# A nanobody against a VapC toxin, mutation by mutation

An arginine on a loop, beside helices bearing both nonpolar and charged side chains, marks this site on a bacterial VapC family toxin from a type II toxin-antitoxin system. The binder is a nanobody that meets the site mainly through its CDR3 loop and several framework residues. All structures and binding effects here come from computation, not measurement.

Target sequence: MNRVVLLDTGIIGLITNPKRAPESLACNCWLQTLIKAGIRVILPEIADYEVRRELLRANKIKGIKRLDELANSIEYLAITTDAMRKAALFWAQARQQGQII

Starting nanobody: EVQLVESGGGVVQPGRSLRLSCAASGFSAKNYRMHWVRQAPGKGLEWIGNINTKGKTNYNPSLKSLVTISRDDSTNTLYLQMNSLRAEDTAIYYCAKTRYEDDDDDGFFIILYWGKGTLVTVSS

Here is the predicted structure of the unmutated complex.
């Protein structure tokens, strides 16, 4: 199988929403279709981080549980430790330089 | 071994009703959120509805008036009643269970264990 789907933060937000809103349910069915078809569905670590950060900030305990289940259920694309550390440094430097507008 | 075996499919005329069964073995279906889903030829999966551990049902809004899900705990069997069948209801119908025991009323879990499916053909 040569098809790969990388989940973005918007899609992950819909999948981890514990409410049974039509859009969230449709998104979950779409995911199941891909998995059943043998398509590689991948959760990028950076997307996990971005969604997790928002869920933690908003105290969405059920959303965190669902994100953990997703991360343990599909292929996970880790960013290397070096890449992640460099990204964190870049982010922190931008904020320390007073680029907050 | 976890098994889900659907039955009751077949050829039916438009406007008629049909009840599908899903016999579960290897687990107690009452302890899981159980789902019915279907796949029309050449289409993706479409969620029909589920029944949670407390017997509360939730349905796809587009199908809500046409379907009823029930469970018989004494026989470990899930049912799907479909009424006023239309040609677009032609599909393979699957029952599915969640990966974990789940009493959460809000969720549709990411990974489901699937039955083998039963084919329903609605044809005049």
């Amino acid at each position: 199988m040569n098809r790969v789907v990388l989940l973005d933060t918007g899609i992950i937000g819909l999948i981890t929403n514990p409410k049974r809103a039509p859009e969230s349910l449709a998104c979950n069915c779409w995911l199941q279709t891909l998995i059943k078809a043998g398509i590689r569905v991948i959760l990028p670590e950076i997307a996990d981080y971005e969604v997790r950060r928002e869920l933690l900030r908003a105290n969405k305990i059920k959303g965190i549980k669902r994100l953990d289940e997703l991360a343990n259920s599909i292929e996970y694309l880790a960013i290397t430790t070096d890449a992640m550390r460099k990204a964190a440094l870049f982010w922190a430097q931008a904020r320390q330089q007073g680029q907050i507008i | 071994e976890v098994q889900l075996v659907e039955s009751g499919g077949g050829v039916v005329q438009p406007g008629r009703s049909l009840r599908l069964s899903c016999a579960a073995s290897g687990f107690s279906a009452k302890n899981y959120r159980m789902h019915w889903v279907r796949q029309a030829p050449g289409k993706g999966l479409e969620w029909i509805g589920n029944i949670n551990t407390k017997g509360k049902t939730n349905y796809n809004p587009s199908l809500k008036s046409l379907v009823t899900i029930s469970r018989d705990d004494s026989t470990n069997t899930l049912y799907l009643q479909m009424n006023s069948l239309r040609a677009e209801d032609t599909a393979i119908y699957y029952c599915a269970k969640t990966r974990y025991e789940d009493d959460d009323d809000d969720g549709f879990f990411i990974i489901l264990y699937w039955g083998k499916g039963t084919l329903v053909t609605v044809s005049s």

Numbering is sequential along each chain and follows no antibody scheme. Mutated residues always belong to the binder, and the residues they touch belong to the target.

## 1. Positions 108, 111 and 112

This variant has glutamine in place of Phe108, histidine in place of Ile111 and asparagine in place of Leu112. In CDR3, Phe108 grazes Asn28 and Arg66, Ile111 rests on Ser73, and Leu112 lies against Gln32. Predicted binding is reduced, and no reliable pose emerges. Making three nonpolar residues polar may remove too much packing.

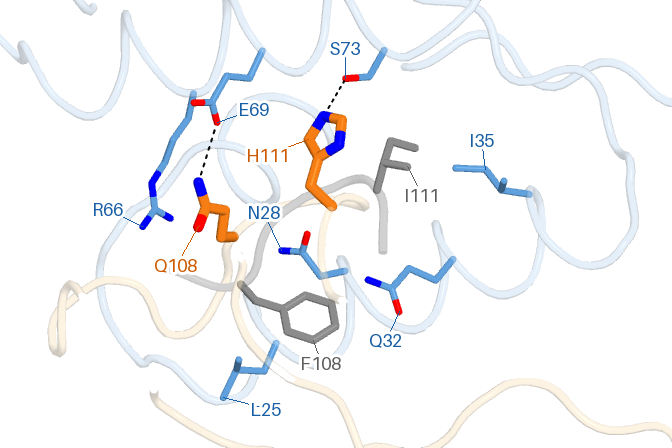
Glutamine at 108 and histidine at 111 near Gln32, Arg66 and Ser73, with old side chains gray, new ones orange and target residues blue. Here and below, any dashes link polar atoms that lie close in one sampled model; the text counts only contacts that most of the models share.

## 2. Position 107

The starting design next takes tryptophan in place of Gly107, which makes a backbone hydrogen bond to the loop arginine, Arg20. The variant comes out ahead in the prediction and becomes the best design so far.

Trp107 lies against Arg20 and Leu25. The binder's Phe109 gains contact with Leu25 and a backbone hydrogen bond to Asn28, and its Ile111 gains one to Gln32, although its Asp106 leaves Pro18. The broad indole ring probably covers surface that glycine cannot reach.

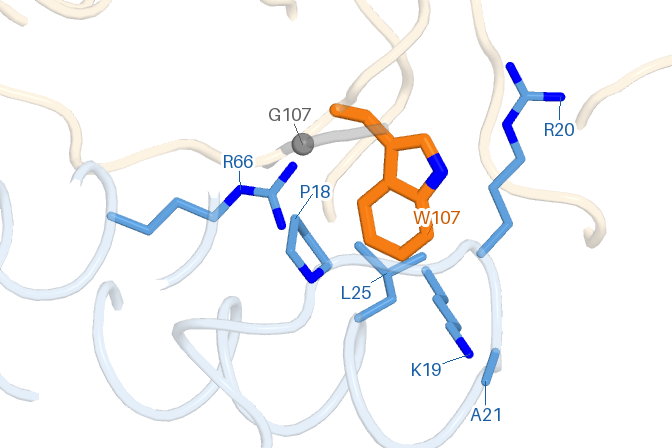
Tryptophan in place of Gly107, near target Arg20, Ala21 and Leu25.

## 3. Position 109

Histidine goes in place of Phe109, which touches Leu25, Asn28 and Gln32. This variant is predicted to bind far worse. His109 hydrogen-bonds to Glu69 instead, and the binder's Ile111 loses its bond to Gln32. A smaller, more polar ring seems a poor match for the surface around Leu25.

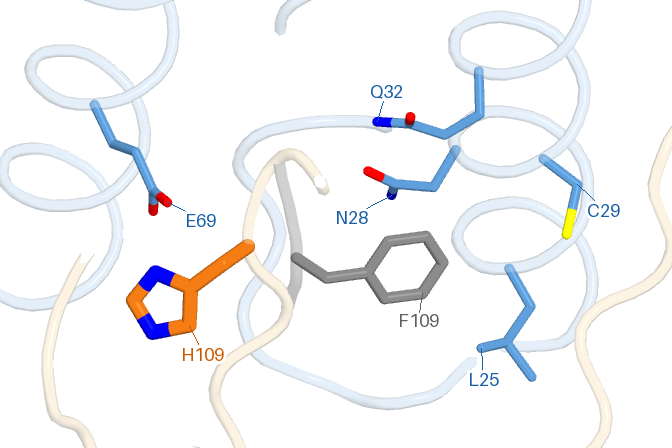
Histidine in place of Phe109, with target Leu25, Gln32 and Glu69.

## 4. Positions 98, 107 and 110

The mutations are glutamate in place of Thr98, glycine in place of Trp107 and leucine in place of Ile110. Thr98 has no stable partner, Trp107 covers Arg20 and Leu25, and Ile110 meets Glu69, Leu70 and Ser73. The variant comes out behind in the prediction. Glu98 finds no partner, Gly107 only brushes the target, and Leu110 keeps Leu70 while adding a backbone hydrogen bond to Gln32. Losing the indole is a plausible cause.

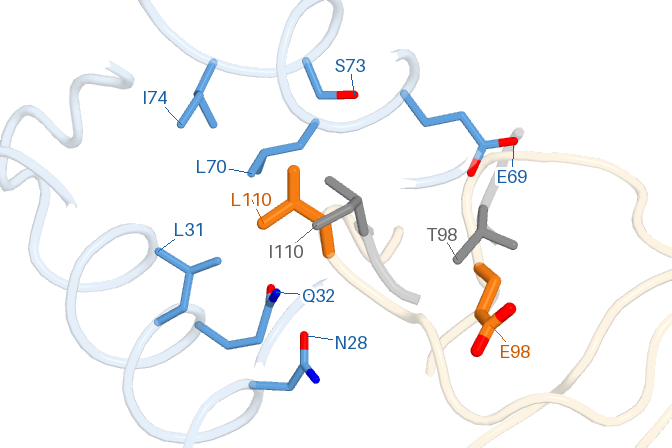
Leucine at 110 and glutamate at 98, with target Gln32 and Leu70.

## 5. Positions 99, 106 and 107

Proline goes in place of Arg99, and glycine in place of both Asp106 and Trp107. Arg99 skims Glu69 and Asn72, Asp106 forms a salt bridge with Arg66, and Trp107 covers Arg20 and Leu25. Predicted binding is greatly reduced. The pose shifts, and the new residues make faint contact at most. A proline and two glycines may reshape the loop as well as strip its contacts.

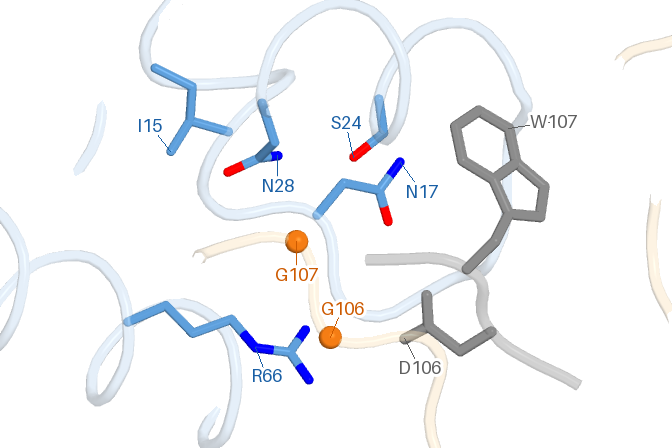
Glycines at 106 and 107 with target Asn28 and Arg66, the old binder overlaid on the new pose.

## 6. Positions 105, 107 and 112

Here tyrosine stands in place of Asp105, glycine in place of Trp107 and phenylalanine in place of Leu112. Asp105 has no lasting contact, Trp107 meets Arg20 and Leu25, and Leu112 touches Ser73. The variant is predicted to bind worse. Tyr105 reaches Pro18, but Gly107 only grazes Arg20 and Phe112 has no steady partner. These new rings apparently cannot replace the one at 107.

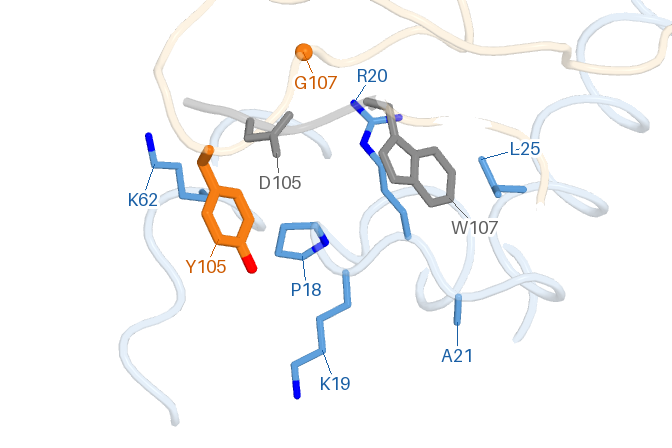
Tyrosine at 105 and glycine at 107, with target Pro18, Arg20 and Leu25.

## 7. Positions 58, 99 and 107

This variant carries leucine in place of Asn58 in CDR2, aspartate in place of Arg99 and glycine in place of Trp107. Asn58 brushes Arg20, Arg99 skims Glu69 and Asn72, and Trp107 rests on Arg20 and Leu25. It falls far behind in the prediction. None of the replacements holds a contact, and the missing indole likely contributes to the loss.

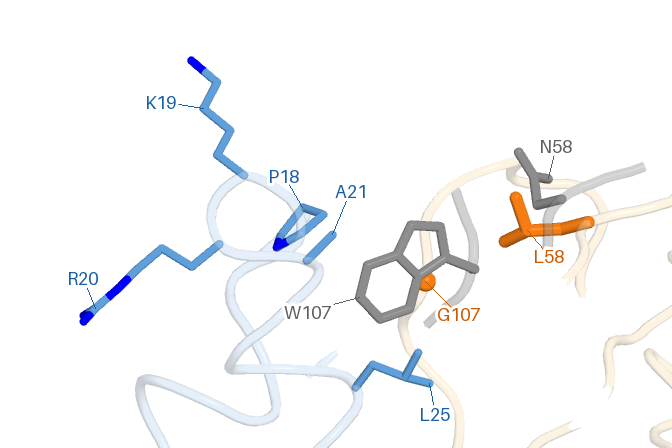
Glycine at 107 and leucine at 58, with target Arg20 and Leu25.

## 8. Position 109

Arginine goes in place of Phe109, whose ring lies along Leu25, Asn28 and Gln32. Predicted binding is sharply reduced. Arg109 forms a salt bridge with Glu69 but also sits near the positive Arg66. As with histidine, a new polar contact seems not to repay the lost packing.

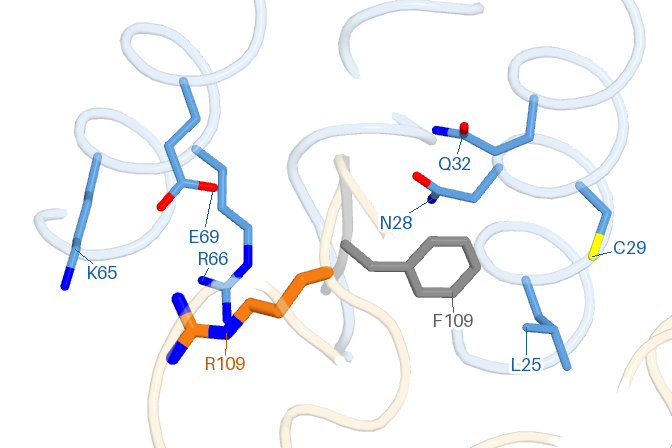
Arginine in place of Phe109, with target Leu25, Arg66 and Glu69.

## 9. Position 106

The mutation is proline in place of Asp106, the salt-bridge partner of Arg66. Predicted binding is essentially unchanged, and the proline is not carried forward. Pro106 has no stable contact, while the binder's Asp105 gains Lys62 and its Trp107 loses Leu25. The bridge may be worth little, or the rearrangement may offset its loss.

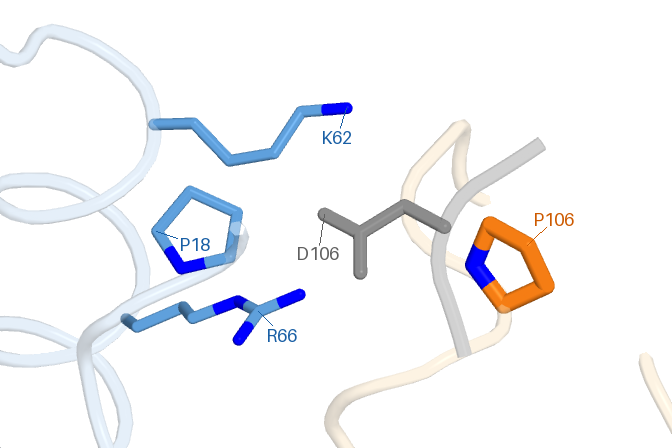
Proline in place of Asp106, with target Pro18, Lys62 and Arg66.

## 10. Positions 56, 111 and 112

Serine goes in place of Lys56 in CDR2, threonine in place of Ile111 and methionine in place of Leu112. Lys56 sits near the similarly charged Arg20, Ile111 has a backbone hydrogen bond to Gln32, and Leu112 touches Ser73. Predicted binding is improved, making this the best design so far, with Trp107 retained.

Thr111 rests against Glu69, while Ser56 and Met112 have no steady partners. The binder's Tyr100 gains a hydrogen bond to Glu69, and its Trp107 a backbone one to Asn28. Relief of charge repulsion may help, although the binder's Arg33 now approaches Arg20. No single mutation can take the credit.

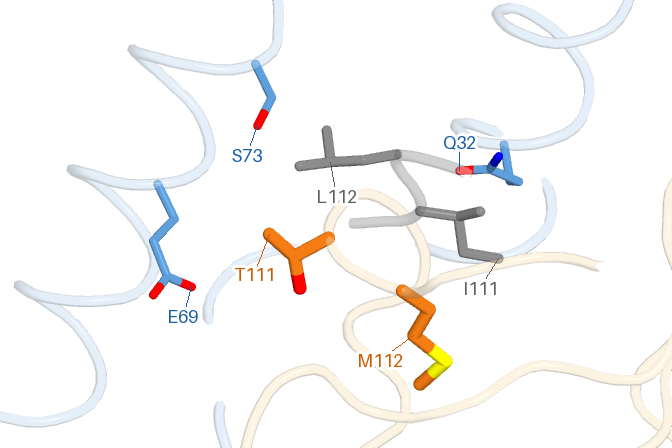
Threonine at 111 and methionine at 112, with target Gln32, Glu69 and Ser73.

## 11. Positions 103, 105 and 108

This variant has glutamate in place of Asp103, tyrosine in place of Asp105 and proline in place of Phe108. In the best design so far, Asp103 has no stable contact, Asp105 forms a salt bridge with Arg66, and Phe108 nestles among Ile15, Arg66, Glu69 and Leu70. The variant is predicted to bind much worse. Glu103 stays unengaged, Tyr105 spreads over Pro18, Lys19, Lys62 and Arg66, and Pro108 keeps only Ile15 and Arg66. The lost charge pair and phenyl ring probably outweigh the added contacts.

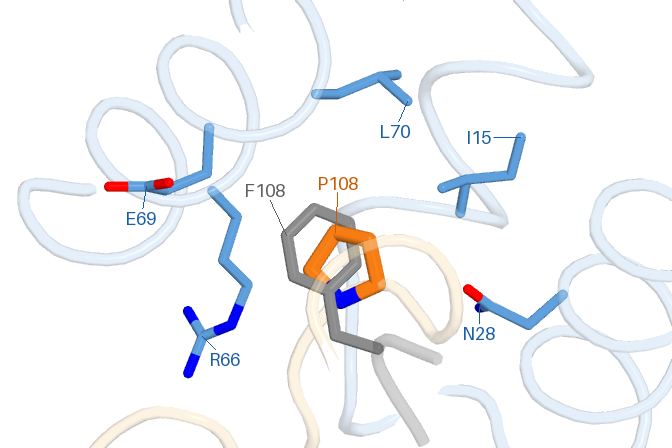
Proline in place of Phe108, with target Ile15, Arg66 and Leu70.

## 12. Positions 107, 108 and 109

Valine goes in place of Trp107, histidine in place of Phe108 and tryptophan in place of Phe109. Together, the old rings cover a surface that includes Ile15, Arg20, Leu25, Cys29 and Leu70. The variant is far inferior by the score and has no dependable pose. The size and shape of these side chains likely matter, though their effects cannot be separated here.

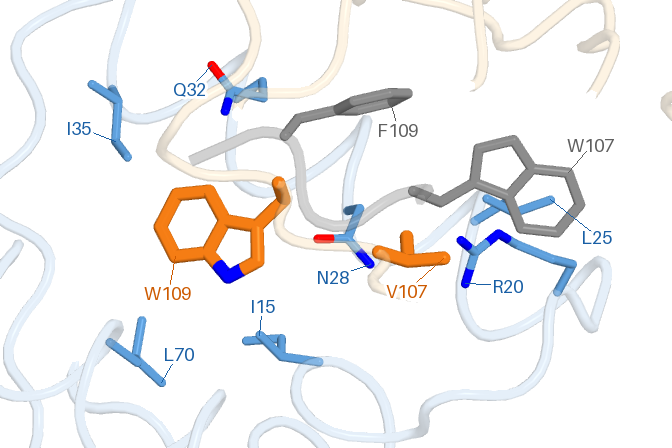
Tryptophan at 109 and valine at 107, with target Arg20, Leu25 and Gln32.

## 13. Positions 105, 107 and 111

Glycine stands in place of both Asp105 and Trp107, with isoleucine in place of Thr111. Asp105 pairs with Arg66, Trp107 covers Arg20, Ala21 and Leu25, and Thr111 touches Glu69. Predicted binding drops steeply. The glycines make only glancing contact, and Ile111 returns to Ser73. Removing the salt bridge and the indole together is the likely cost.

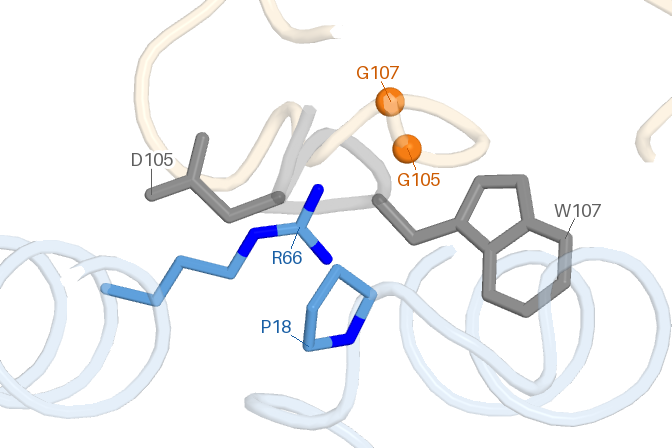
Glycines at 105 and 107 with target Pro18 and Arg66, the old binder overlaid on the new pose.

## 14. Positions 107, 110 and 111

The mutations are glycine in place of Trp107 and leucine in place of both Ile110 and Thr111. Trp107 covers Arg20, Ala21 and Leu25, Ile110 sits among Leu31, Ile35 and Ile74, and Thr111 meets Glu69. The variant comes out far behind in the prediction. Its pose is too uncertain for contacts to explain why.

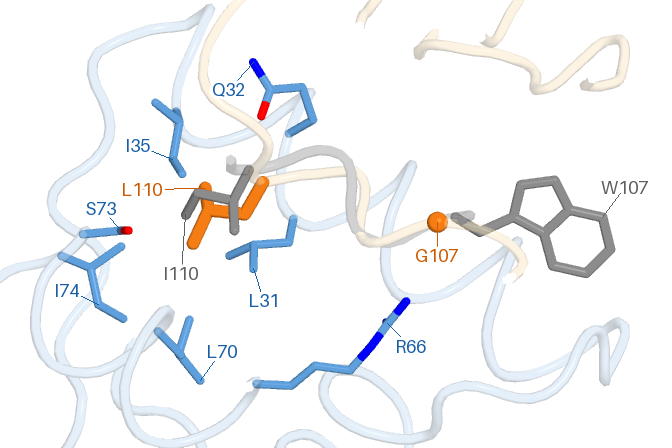
Leucine at 110 and glycine at 107, with target Leu31, Ile35 and Ile74.

## 15. Position 105

Leucine goes in place of Asp105, which lies against Arg66 and pairs with its charge. Predicted binding is greatly reduced. Leu105 touches Lys65 and Arg66, while the binder's Trp107 loses Ala21 and its bond to Asn28. Leucine is branched like aspartate but uncharged, so this single mutation suggests that the negative charge matters.

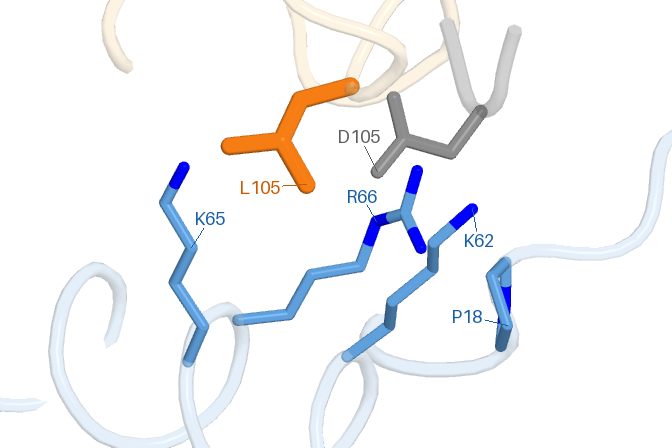
Leucine in place of Asp105, near target Lys65 and Arg66.

## 16. Positions 33, 105 and 107

This variant has alanine in place of Arg33 in CDR1, and glycine in place of both Asp105 and Trp107. Arg33 lies near the positive Arg20, Asp105 pairs with Arg66, and Trp107 covers Arg20, Ala21 and Leu25. It is predicted to bind far worse. Ala33 has no lasting contact, and the glycines merely skim the target. Any relief of repulsion appears overwhelmed by the CDR3 losses.

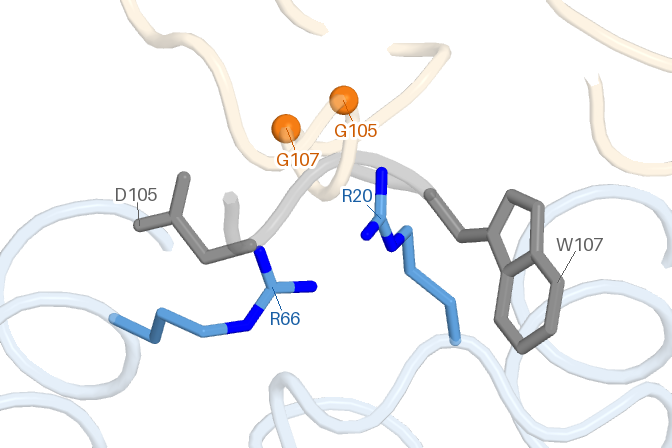
Glycines at 105 and 107 with target Arg20 and Arg66, the old binder overlaid on the new pose.

## 17. Position 108

Histidine goes in place of Phe108, which contacts Ile15, Arg66, Glu69 and Leu70. The prediction puts this variant far behind, without a trustworthy pose. The patch formed by Ile15 and Leu70 probably prefers a larger, nonpolar ring.

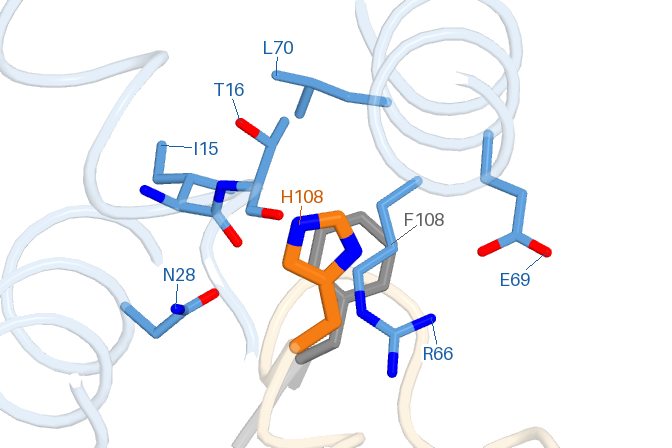
Histidine in place of Phe108, with target Ile15, Arg66 and Leu70.

## 18. Positions 99, 105 and 110

Glutamate stands in place of Arg99, tyrosine in place of Asp105 and leucine in place of Ile110. Arg99 forms a salt bridge with Glu69, as Asp105 does with Arg66, and Ile110 meets Leu31, Ile35 and Ile74. Predicted binding is much reduced. Glu99 faces the negative Glu69, Tyr105 rests on Lys65, and Leu110 misses Ile74. Breaking both charge pairs is a likely cause, and looser packing may add to it.

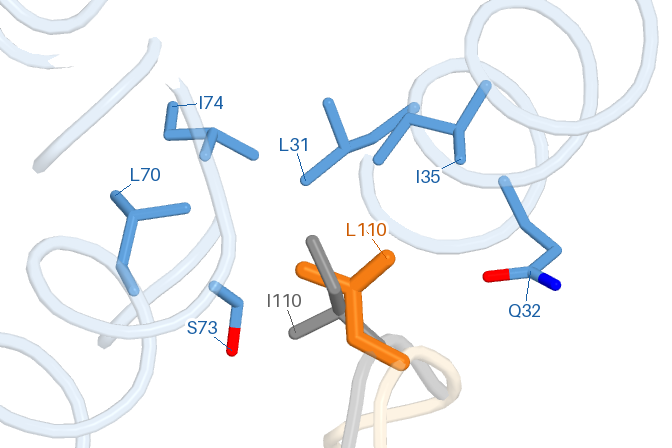
Leucine in place of Ile110, with target Leu31, Ile35 and Ile74.

## 19. Position 108

Lysine goes in place of Phe108, the ring amid Ile15, Arg66, Glu69 and Leu70. The variant is predicted to bind far worse and cannot be placed reliably. A flexible, positive side chain probably suits neither the nonpolar patch nor the nearby Arg66.

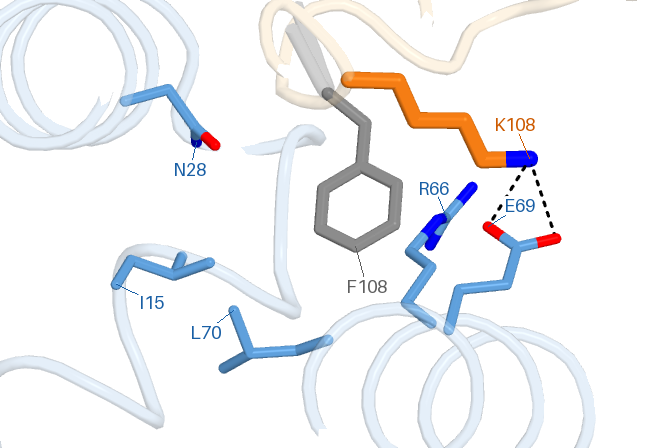
Lysine in place of Phe108, with target Ile15, Arg66 and Glu69.

## What this target wants from a binder

The best design overall is variant 10, which differs from the start by Ser56, Trp107, Thr111 and Met112. It is predicted to bind far better than the starting nanobody, with moderate confidence in the modelled interface.

Final sequence: EVQLVESGGGVVQPGRSLRLSCAASGFSAKNYRMHWVRQAPGKGLEWIGNINTKGSTNYNPSLKSLVTISRDDSTNTLYLQMNSLRAEDTAIYYCAKTRYEDDDDDWFFITMYWGKGTLVTVSS

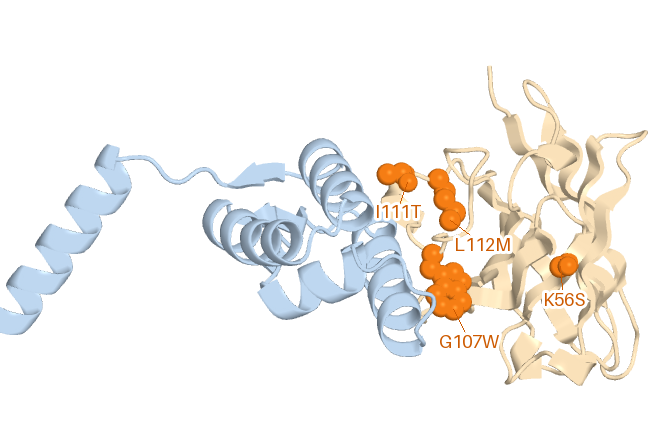
The final complex, with the target pale blue, the binder pale orange and side chains that differ from the start as orange spheres.

The predictions favor an aromatic run in CDR3, each member supported by single mutations: tryptophan at 107 over the target's Arg20, Ala21 and Leu25, phenylalanine at 108 against Ile15 and Leu70, and phenylalanine at 109 along the helix from Leu25 to Gln32. Isoleucine at 110 fits Leu31, Ile35 and Ile74, although it is never varied alone. The binder's framework residues Leu45, Trp47, Tyr94 and Trp114 add packing that remains untested.

Around this core, the predictions favor complementary charges: aspartate at 105 for the target's Arg66 and, less certainly, arginine at 99 for Glu69. The binder's Ser56, Thr111 and Met112 are supported only as a group. The changes to avoid are glycine at 107, polar or charged side chains at 108 and 109, and loss of the negative charge at 105, even when the replacement makes new contacts.